# Exploring a nanobody interface with a Kibdelosporangium protein

The target is a nucleotide-binding domain containing protein from Kibdelosporangium philippinense.

Target sequence: MGAAKPGPLSLSSNPPLSGKAAVLACGPSEQVTAMINAGRPDVPLIRSTPERVPELALDLVERGCRRLVVAGTEASHAVVSALGITSGTIGELEDAGVPWIHTRDLALLLVPDGFGEPELFVDATAT

Starting nanobody, numbered sequentially along its chain: QVQLQESGGGLVQPGGSLRLSCAASGTSISKHYVGWYRQAPGKERELVASIYPSGFTIYAESVEGRFTISRDNVKNTLYLQMNSLKPEDTAMYYCRDNSRGSWGQGTQVTVSS

Folding the sequences together gives this model.
Amino acid sequence: MGAAKPGPLSLSSNPPLSGKAAVLACGPSEQVTAMINAGRPDVPLIRSTPERVPELALDLVERGCRRLVVAGTEASHAVVSALGITSGTIGELEDAGVPWIHTRDLALLLVPDGFGEPELFVDATAT
Amino acid sequence: QVQLQESGGGLVQPGGSLRLSCAASGTSISKHYVGWYRQAPGKERELVASIYPSGFTIYAESVEGRFTISRDNVKNTLYLQMNSLKPEDTAMYYCRDNSRGSWGQGTQVTVSS
């Protein structure tokens, strides 16, 4: 695996997320419930603990996730640390005023505890 | 009660620099998602730069490379260093504690051409 990452290439035998969105959340929330109720099988919703967030985020990116919604202040810290990013560019704002953040090859929506309307994740992950 | 007081605005020529300060009380800048917003006449308020508790920073594309957000945890103060200023940077600049939803009063930056 050691070579510098080439262009957007073919991934390994695992199917890529192909630039699709995913949600990585710690704990229950109205937004998580709304995602479940919306029935979005094309958007992985992963619920976990902060300790597992680093490996899960790396796995999602490795599988081709290009838009990642991260719910929770602690989870958000863990993701940016695991991905080794220190800054990003403000993209479009969701209705709650939470910005998409563009990095070199990943867009992040970092949603602090208690932010946003129940539909935030459903809306953010719509194509 | 959170209170945020901006300062450091003023009139500057294109290409000049300013450093804005936001002194905070009733909250801890280092533990919250805090940032700078601006509002030009006739426009909606827009996010310019923010810093997360981890130190992760984000910038609007229009200011990236020219503006730098930082904080001093001892003084509980948020900063915005603005370099290479342009007339389109003219606006009222506001400090916000996004975690608490609190706004400052604003400081005017005018870049005359």
């Amino acid at each position: 695996m050691g070579a510098a990452k080439p262009g957007p290439l073919s991934l390994s035998s695992n199917p890529p997320l192909s630039g699709k969105a995913a949600v990585l959340a710690c704990g229950p929330s109205e937004q998580v419930t709304a995602m479940i109720n919306a029935g979005r099988p094309d958007v992985p919703l992963i619920r976990s603990t902060p300790e597992r967030v680093p490996e899960l985020a790396l796995d999602l990116v490795e599988r081709g996730c290009r838009r990642l919604v991260v719910a929770g202040t602690e989870a958000s810290h863990a993701v940016v640390s695991a991905l080794g990013i220190t800054s990003g560019t403000i993209g479009e704002l969701e209705d709650a005023g939470v910005p998409w953040i563009h990095t070199r090859d990943l867009a992040l929506l970092l949603v602090p505890d208690g932010f946003g309307e129940p539909e935030l994740f459903v809306d953010a992950t719509a194509t | 009660q959170v209170q945020l007081q901006e300062s450091g605005g003023g009139l500057v020529q294109p290409g000049g620099s300013l450093r804005l300060s936001c002194a905070a009380s009733g909250t801890s800048i280092s533990k919250h998602y805090v940032g700078w917003y601006r509002q030009a006449p006739g426009k909606e308020r827009e996010l310019v730069a923010s810093i997360y508790p981890s130190g992760f920073t984000i910038y609007a594309e229009s200011v990236e490379g020219r503006f730098t957000i930082s904080r001093d945890n001892v003084k509980n103060t948020l900063y915005l260093q603005m370099n290479s200023l342009k007339p389109e940077d003219t606006a009222m600049y506001y400090c916000r504690d996004n975690s608490r939803g609190s706004w400052g009063q604003g400081t005017q930056v005018t870049v005359s051409s």

All structures and binding effects here are computed predictions rather than laboratory measurements.

## CDR3 and CDR2

The first round makes S99G in the binder's CDR3, where serine grazes target F115. Is it true that the variant and the starting design should bind about equally?

True, they are predicted to be about equal. Glycine also brushes F115, so the serine side chain seems to add little. The starting sequence remains the working design.

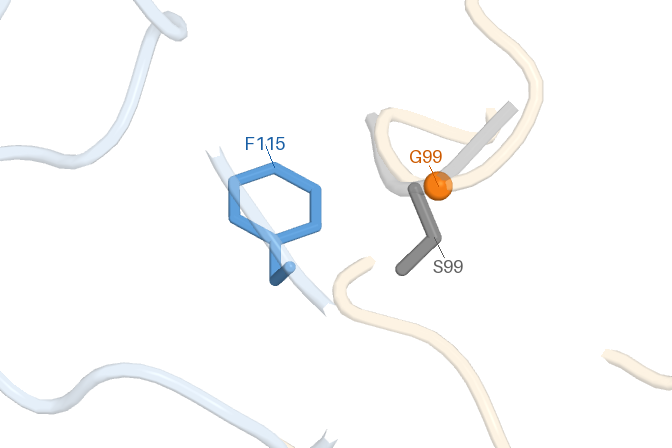
S99G near target F115, with the old binder overlaid on the new pose, the old side chain gray, the new residue orange and target residues blue. Only one of the repeated predictions is pictured each time, with dashes for its possible hydrogen bonds; the description keeps to bonds found in a majority of the models.

In CDR2, binder F56 lies against target V80, I85, T86, S87, I101 and L110. How should F56L rank against the working design?

Far above it in predicted binding, and F56L is kept. Leucine retains V80 and I85 through S87 but gives up I101 and L110. A smaller hydrophobic group may settle more easily here, though the contacts alone do not explain the gain.

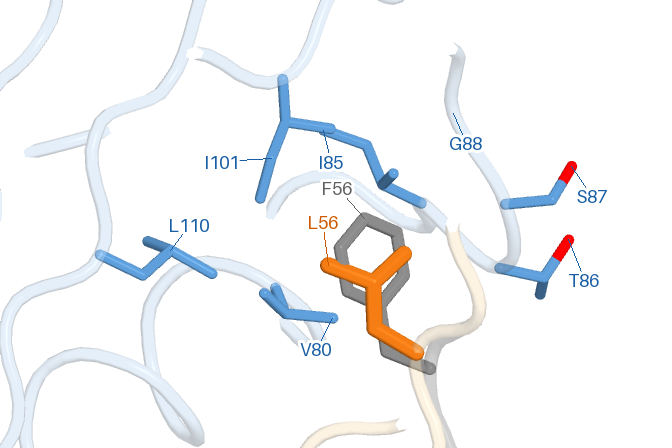
F56L among target V80, I85, T86, S87, I101 and L110.

Nearby, binder S54 touches H77 on a target helix. Would you agree that S54F makes a better binder?

Yes, it is predicted to bind better and joins the working design. The ring reaches T73, S76, H77 and V80, while binder L56 lets go of V80. Phenylalanine probably covers helix surface that serine leaves exposed.

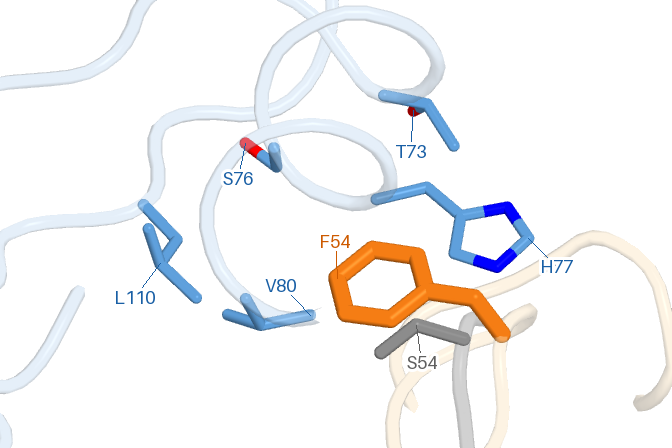
S54F beside target T73, S76, H77 and V80.

Binder S99 now rests against target F115. Is it true that S99Y leaves binding about the same?

True, according to the prediction, so serine stays. Tyrosine also meets F115, but pairing the aromatic rings brings no evident benefit.

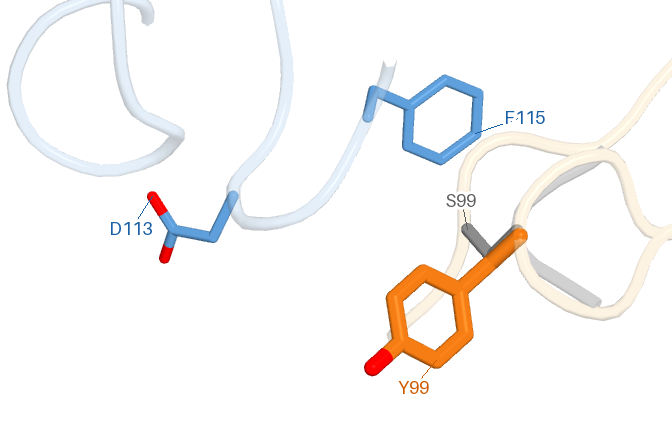
S99Y near target D113 and F115, with the old binder overlaid on the new pose.

## CDR2 against the target's helix and strands

Binder Y52 contacts target I101 and L110, while F54 covers the helix from T73 to V80. Where should Y52F+F54L rank?

Far below the working design in predicted binding, so both are dropped. F52 keeps only L110, and L54 only H77. Reduced helix coverage is a plausible cause, but the lost tyrosine hydroxyl could matter too.

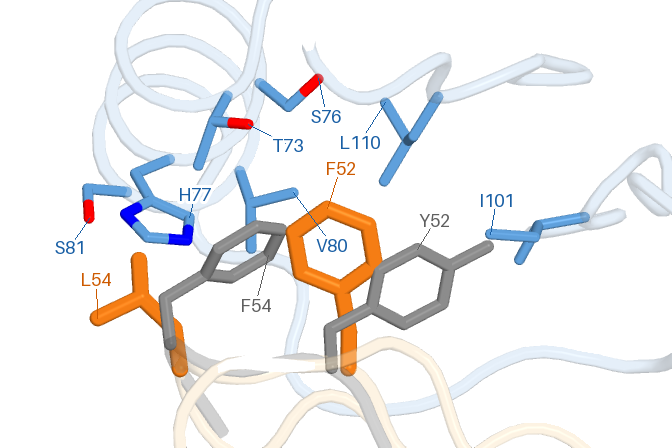
Y52F+F54L with target T73, S76, H77, V80, I101 and L110.

Binder L56 sits against target I85, T86 and S87. Would you expect L56P to improve binding?

No, predicted binding is far worse, and leucine stays. Proline touches V80 instead, while binder I58 picks up target P99. Proline's restricted backbone may distort the adjoining stretch, where binder T57 forms backbone hydrogen bonds with target T86 and G88.

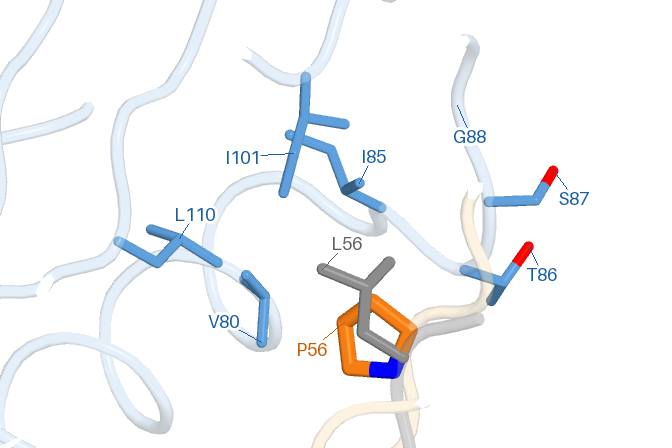
L56P near target V80, I85, T86 and S87.

Binder F54 covers the helix, and I58 lies against target G88, I90 and I101. Does F54S+I58K bind about as well as the working design?

No, it is predicted to be far worse and is discarded. No reliable binding pose emerges. Removing the ring and placing a charge against hydrophobic residues could both hurt, and this round cannot separate them.

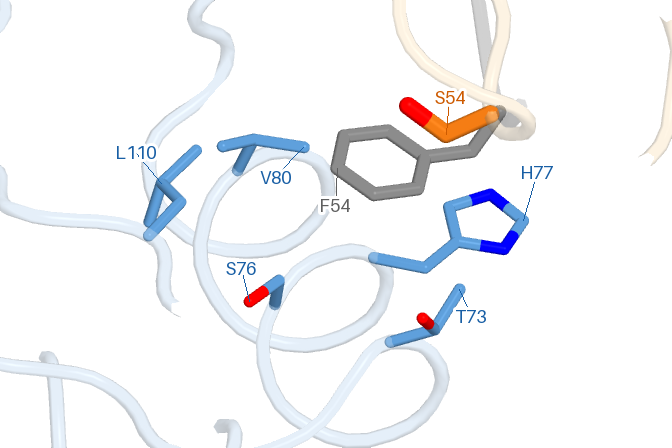
The F54S mutation near target T73, S76, H77 and V80, with the variant overlaid on the earlier pose.

Binder P53, in CDR2, has no consistent contact with the target. How should P53N rank?

Level with the working design in the prediction, so proline stays. Asparagine skims target T73, and binder Y33 loses a contact with target P99. Position 53 appears peripheral.

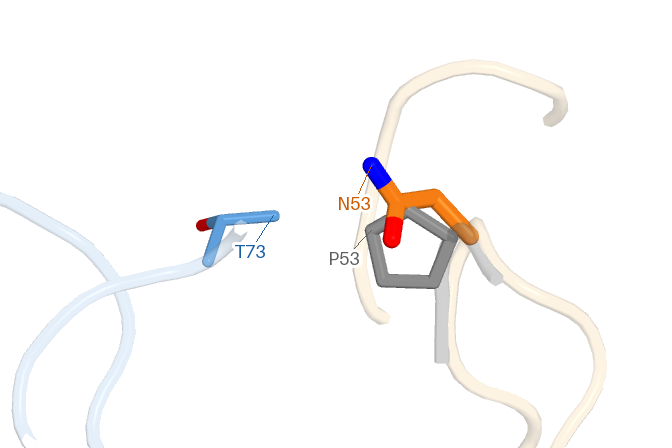
P53N near target T73.

## CDR3 and CDR1

This round puts lysine in place of the binder serine beside target F115. Would you agree that S99K improves binding?

No, predicted binding is about equal, and the mutation is not kept. Lysine contacts F115 and hydrogen-bonds to the backbone of target D113. That bond may only repay the cost of displacing water and restraining a flexible side chain.

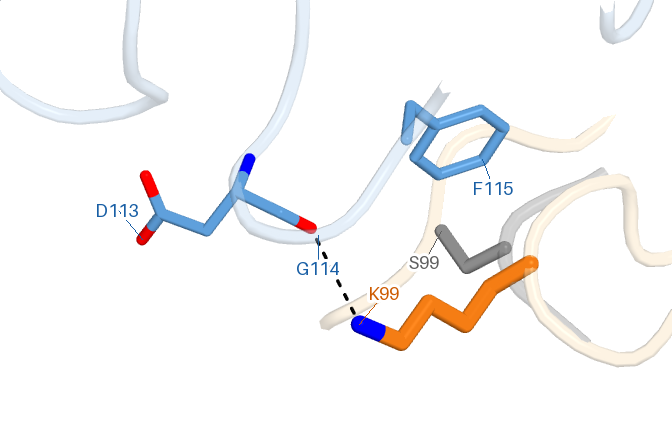
S99K with target D113, G114 and F115.

In CDR1, binder Y33 leans on target P99, while binder S99 touches target F115. Is it true that Y33R+S99F leaves binding about unchanged?

False, the pair is predicted to bind better, and both mutations are carried forward. R33 keeps target P99 and hydrogen-bonds to the backbone of target G97. Binder F99 meets F115, and binder I58 gains target P99. Arginine's long chain and hydrogen-bonding tip make it the likelier contributor, given the neutral substitutions at binder position 99, but neither mutation is tested alone.

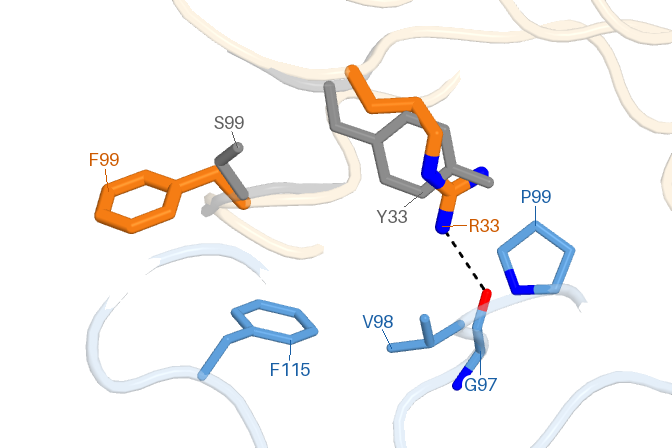
Y33R+S99F with target G97, V98, P99 and F115.

## Positions across the three CDRs

Binder L56 still contacts target I85, T86 and S87. With R33 and F99 in place, where should L56P rank?

Far below the working design in predicted binding, and it is dropped again. Proline trades those contacts for V80, and binder F54 loses target T73. The repeat suggests a local problem that the new mutations do not offset.

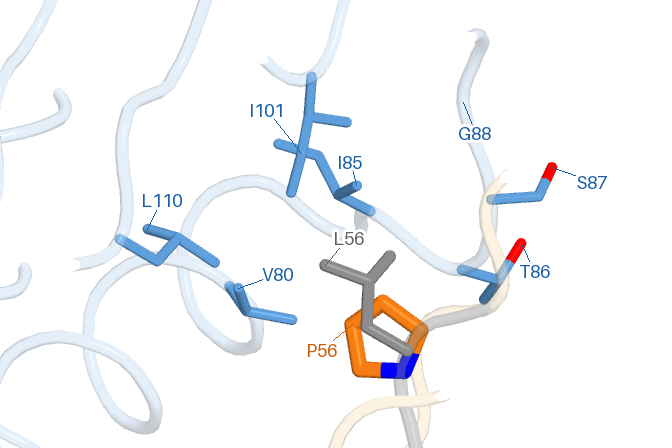
L56P beside target V80, I85, T86 and S87.

Binder F99 rests on target F115. Would you expect F99M to bind better?

No, the prediction is about equal, so phenylalanine stays. Methionine keeps F115 and adds target P112. An aromatic ring seems unnecessary here.

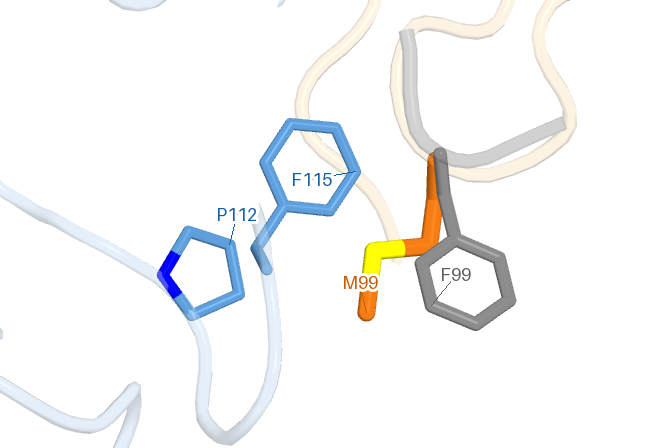
F99M with target P112 and F115.

Binder R33 engages target G97 and P99, and Y52 contacts I101 and L110. Is R33Q+Y52G about as good as the working design?

No, predicted binding is far worse, and the pair is set aside. The variant cannot be placed reliably on the target. Glutamine may fall short of G97, and glycine removes a whole ring from a hydrophobic patch, but their separate effects are unknown.

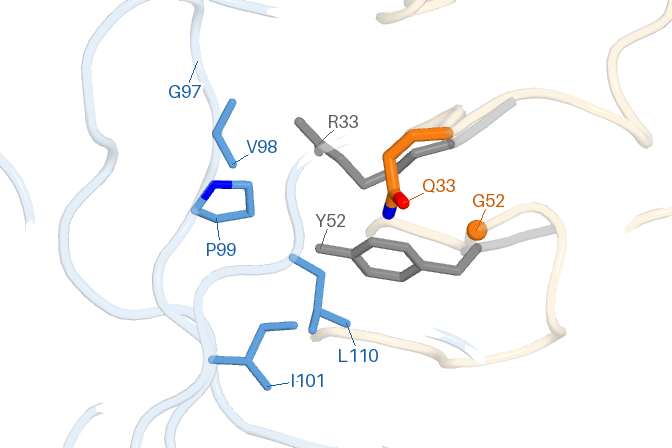
R33Q+Y52G near target G97, P99, I101 and L110, with the variant overlaid on the earlier pose.

## CDR2 along the target's strand edge

Binder Y59 forms backbone hydrogen bonds with target G88 and I90. How should Y59V rank?

Level in predicted binding, so tyrosine stays. Valine preserves those bonds, although binder E64 loses its hydrogen bond to target T89. Main-chain pairing probably matters more here than the side chain, and the E64 bond looks dispensable.

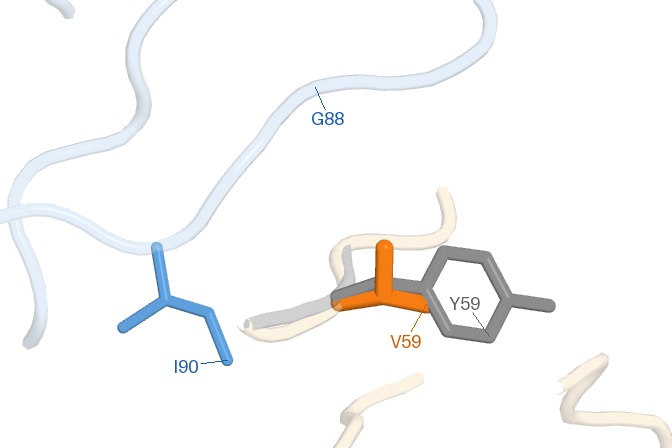
Y59V with target G88 and I90.

Next comes L56W, replacing the binder leucine against target I85, T86 and S87. Would you agree that it binds better?

No, it is predicted to bind far worse and is not kept. No dependable pose is found. Tryptophan's fused rings are probably too bulky for the space between the target's helix and strand.

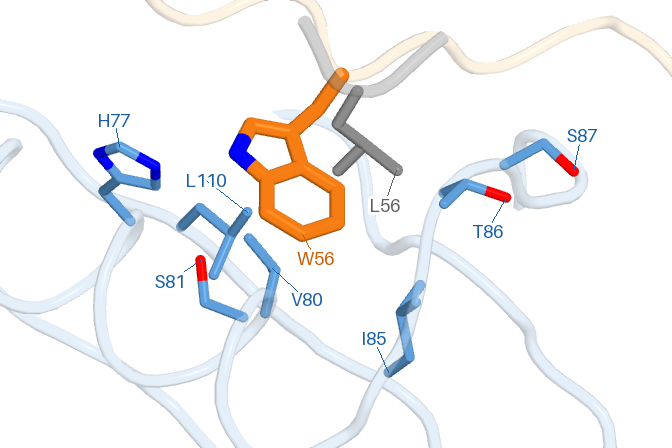
L56W near target V80, I85, T86 and S87, with the variant overlaid on the earlier pose.

L56F replaces that same leucine, beside target I85 through S87, with the original residue. Is it true that the two designs should bind about equally?

True, they are predicted to be about equal, and leucine stays. Phenylalanine adds V80, I101 and L110. Binder Y52 gains target P112 and binder F99 gains D113, while F54 loses T73. Leucine's large early advantage thus appears to depend on the surrounding sequence, which has since changed at positions 33, 54 and 99.

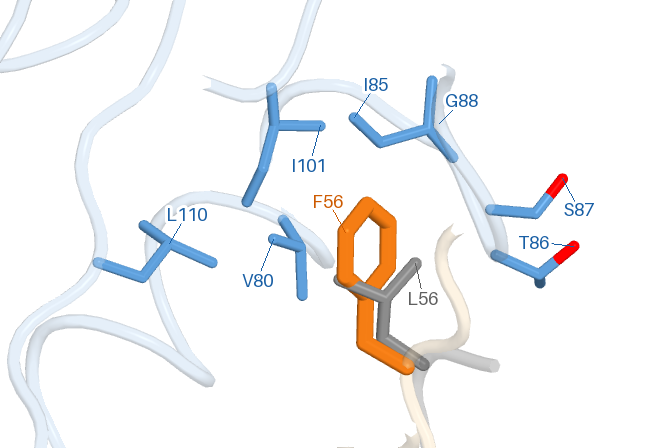
L56F among target V80, I85, T86, S87, I101 and L110.

Binder I58 nestles against target G88, I90, P99 and I101. Where should I58N rank?

Far below the working design in predicted binding, so isoleucine stays. The variant has no trustworthy pose. Burying a polar amide against this hydrophobic surface is probably costly, which also fits the result for the pair containing I58K.

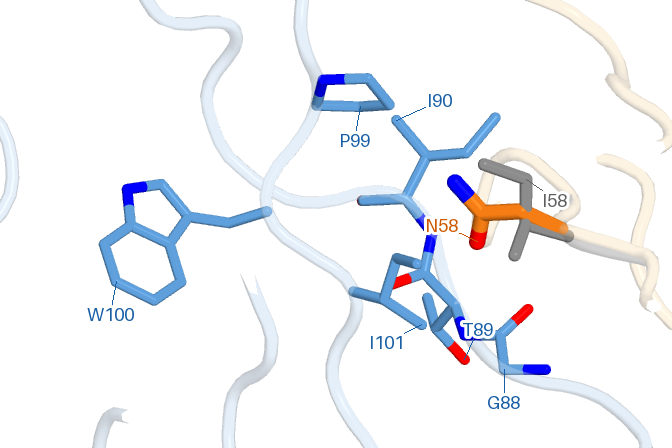
I58N near target G88, I90, P99 and I101, with the variant overlaid on the earlier pose.

## What this target wants from a binder

The best design carries Y33R+S54F+F56L+S99F. It is predicted to bind far better than the start, with a confidently modelled interface.

Final sequence: QVQLQESGGGLVQPGGSLRLSCAASGTSISKHRVGWYRQAPGKERELVASIYPFGLTIYAESVEGRFTISRDNVKNTLYLQMNSLKPEDTAMYYCRDNFRGSWGQGTQVTVSS

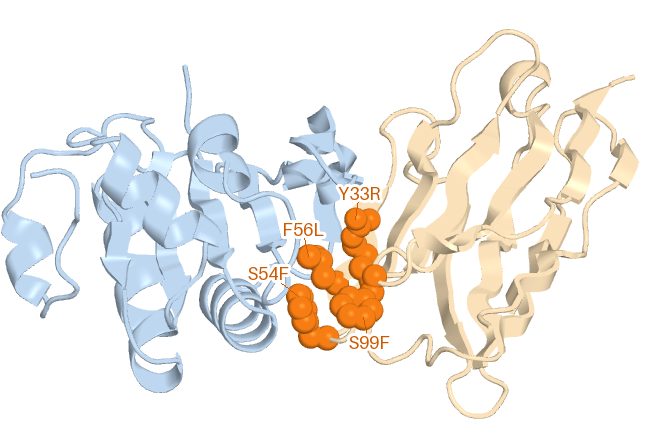
The final complex, with the target pale blue, the binder pale orange and side chains that differ from the start as orange spheres.

The predictions favor an interface built around CDR2. Binder T57 and Y59 pair their backbones with target T86, G88 and I90, and position 59 accepts valine as well. Beside them, position 58 favors a hydrophobic side chain such as isoleucine, which shares target I90 and P99 with framework L47. Position 54 favors phenylalanine across the helix, and position 56 takes leucine or, in the final setting, phenylalanine.

Binder Y52, against target I101 and L110, and R33, reaching the G97 backbone, are worth retaining, though their support comes only from paired mutations. Binder position 99 tolerates varied side chains, and position 53 accepts asparagine.

The predictions argue against proline or tryptophan at 56, polar side chains at 58, and the paired mutations that shrink 52 or 54. Extra contacts near target F115 offer little expected gain by themselves.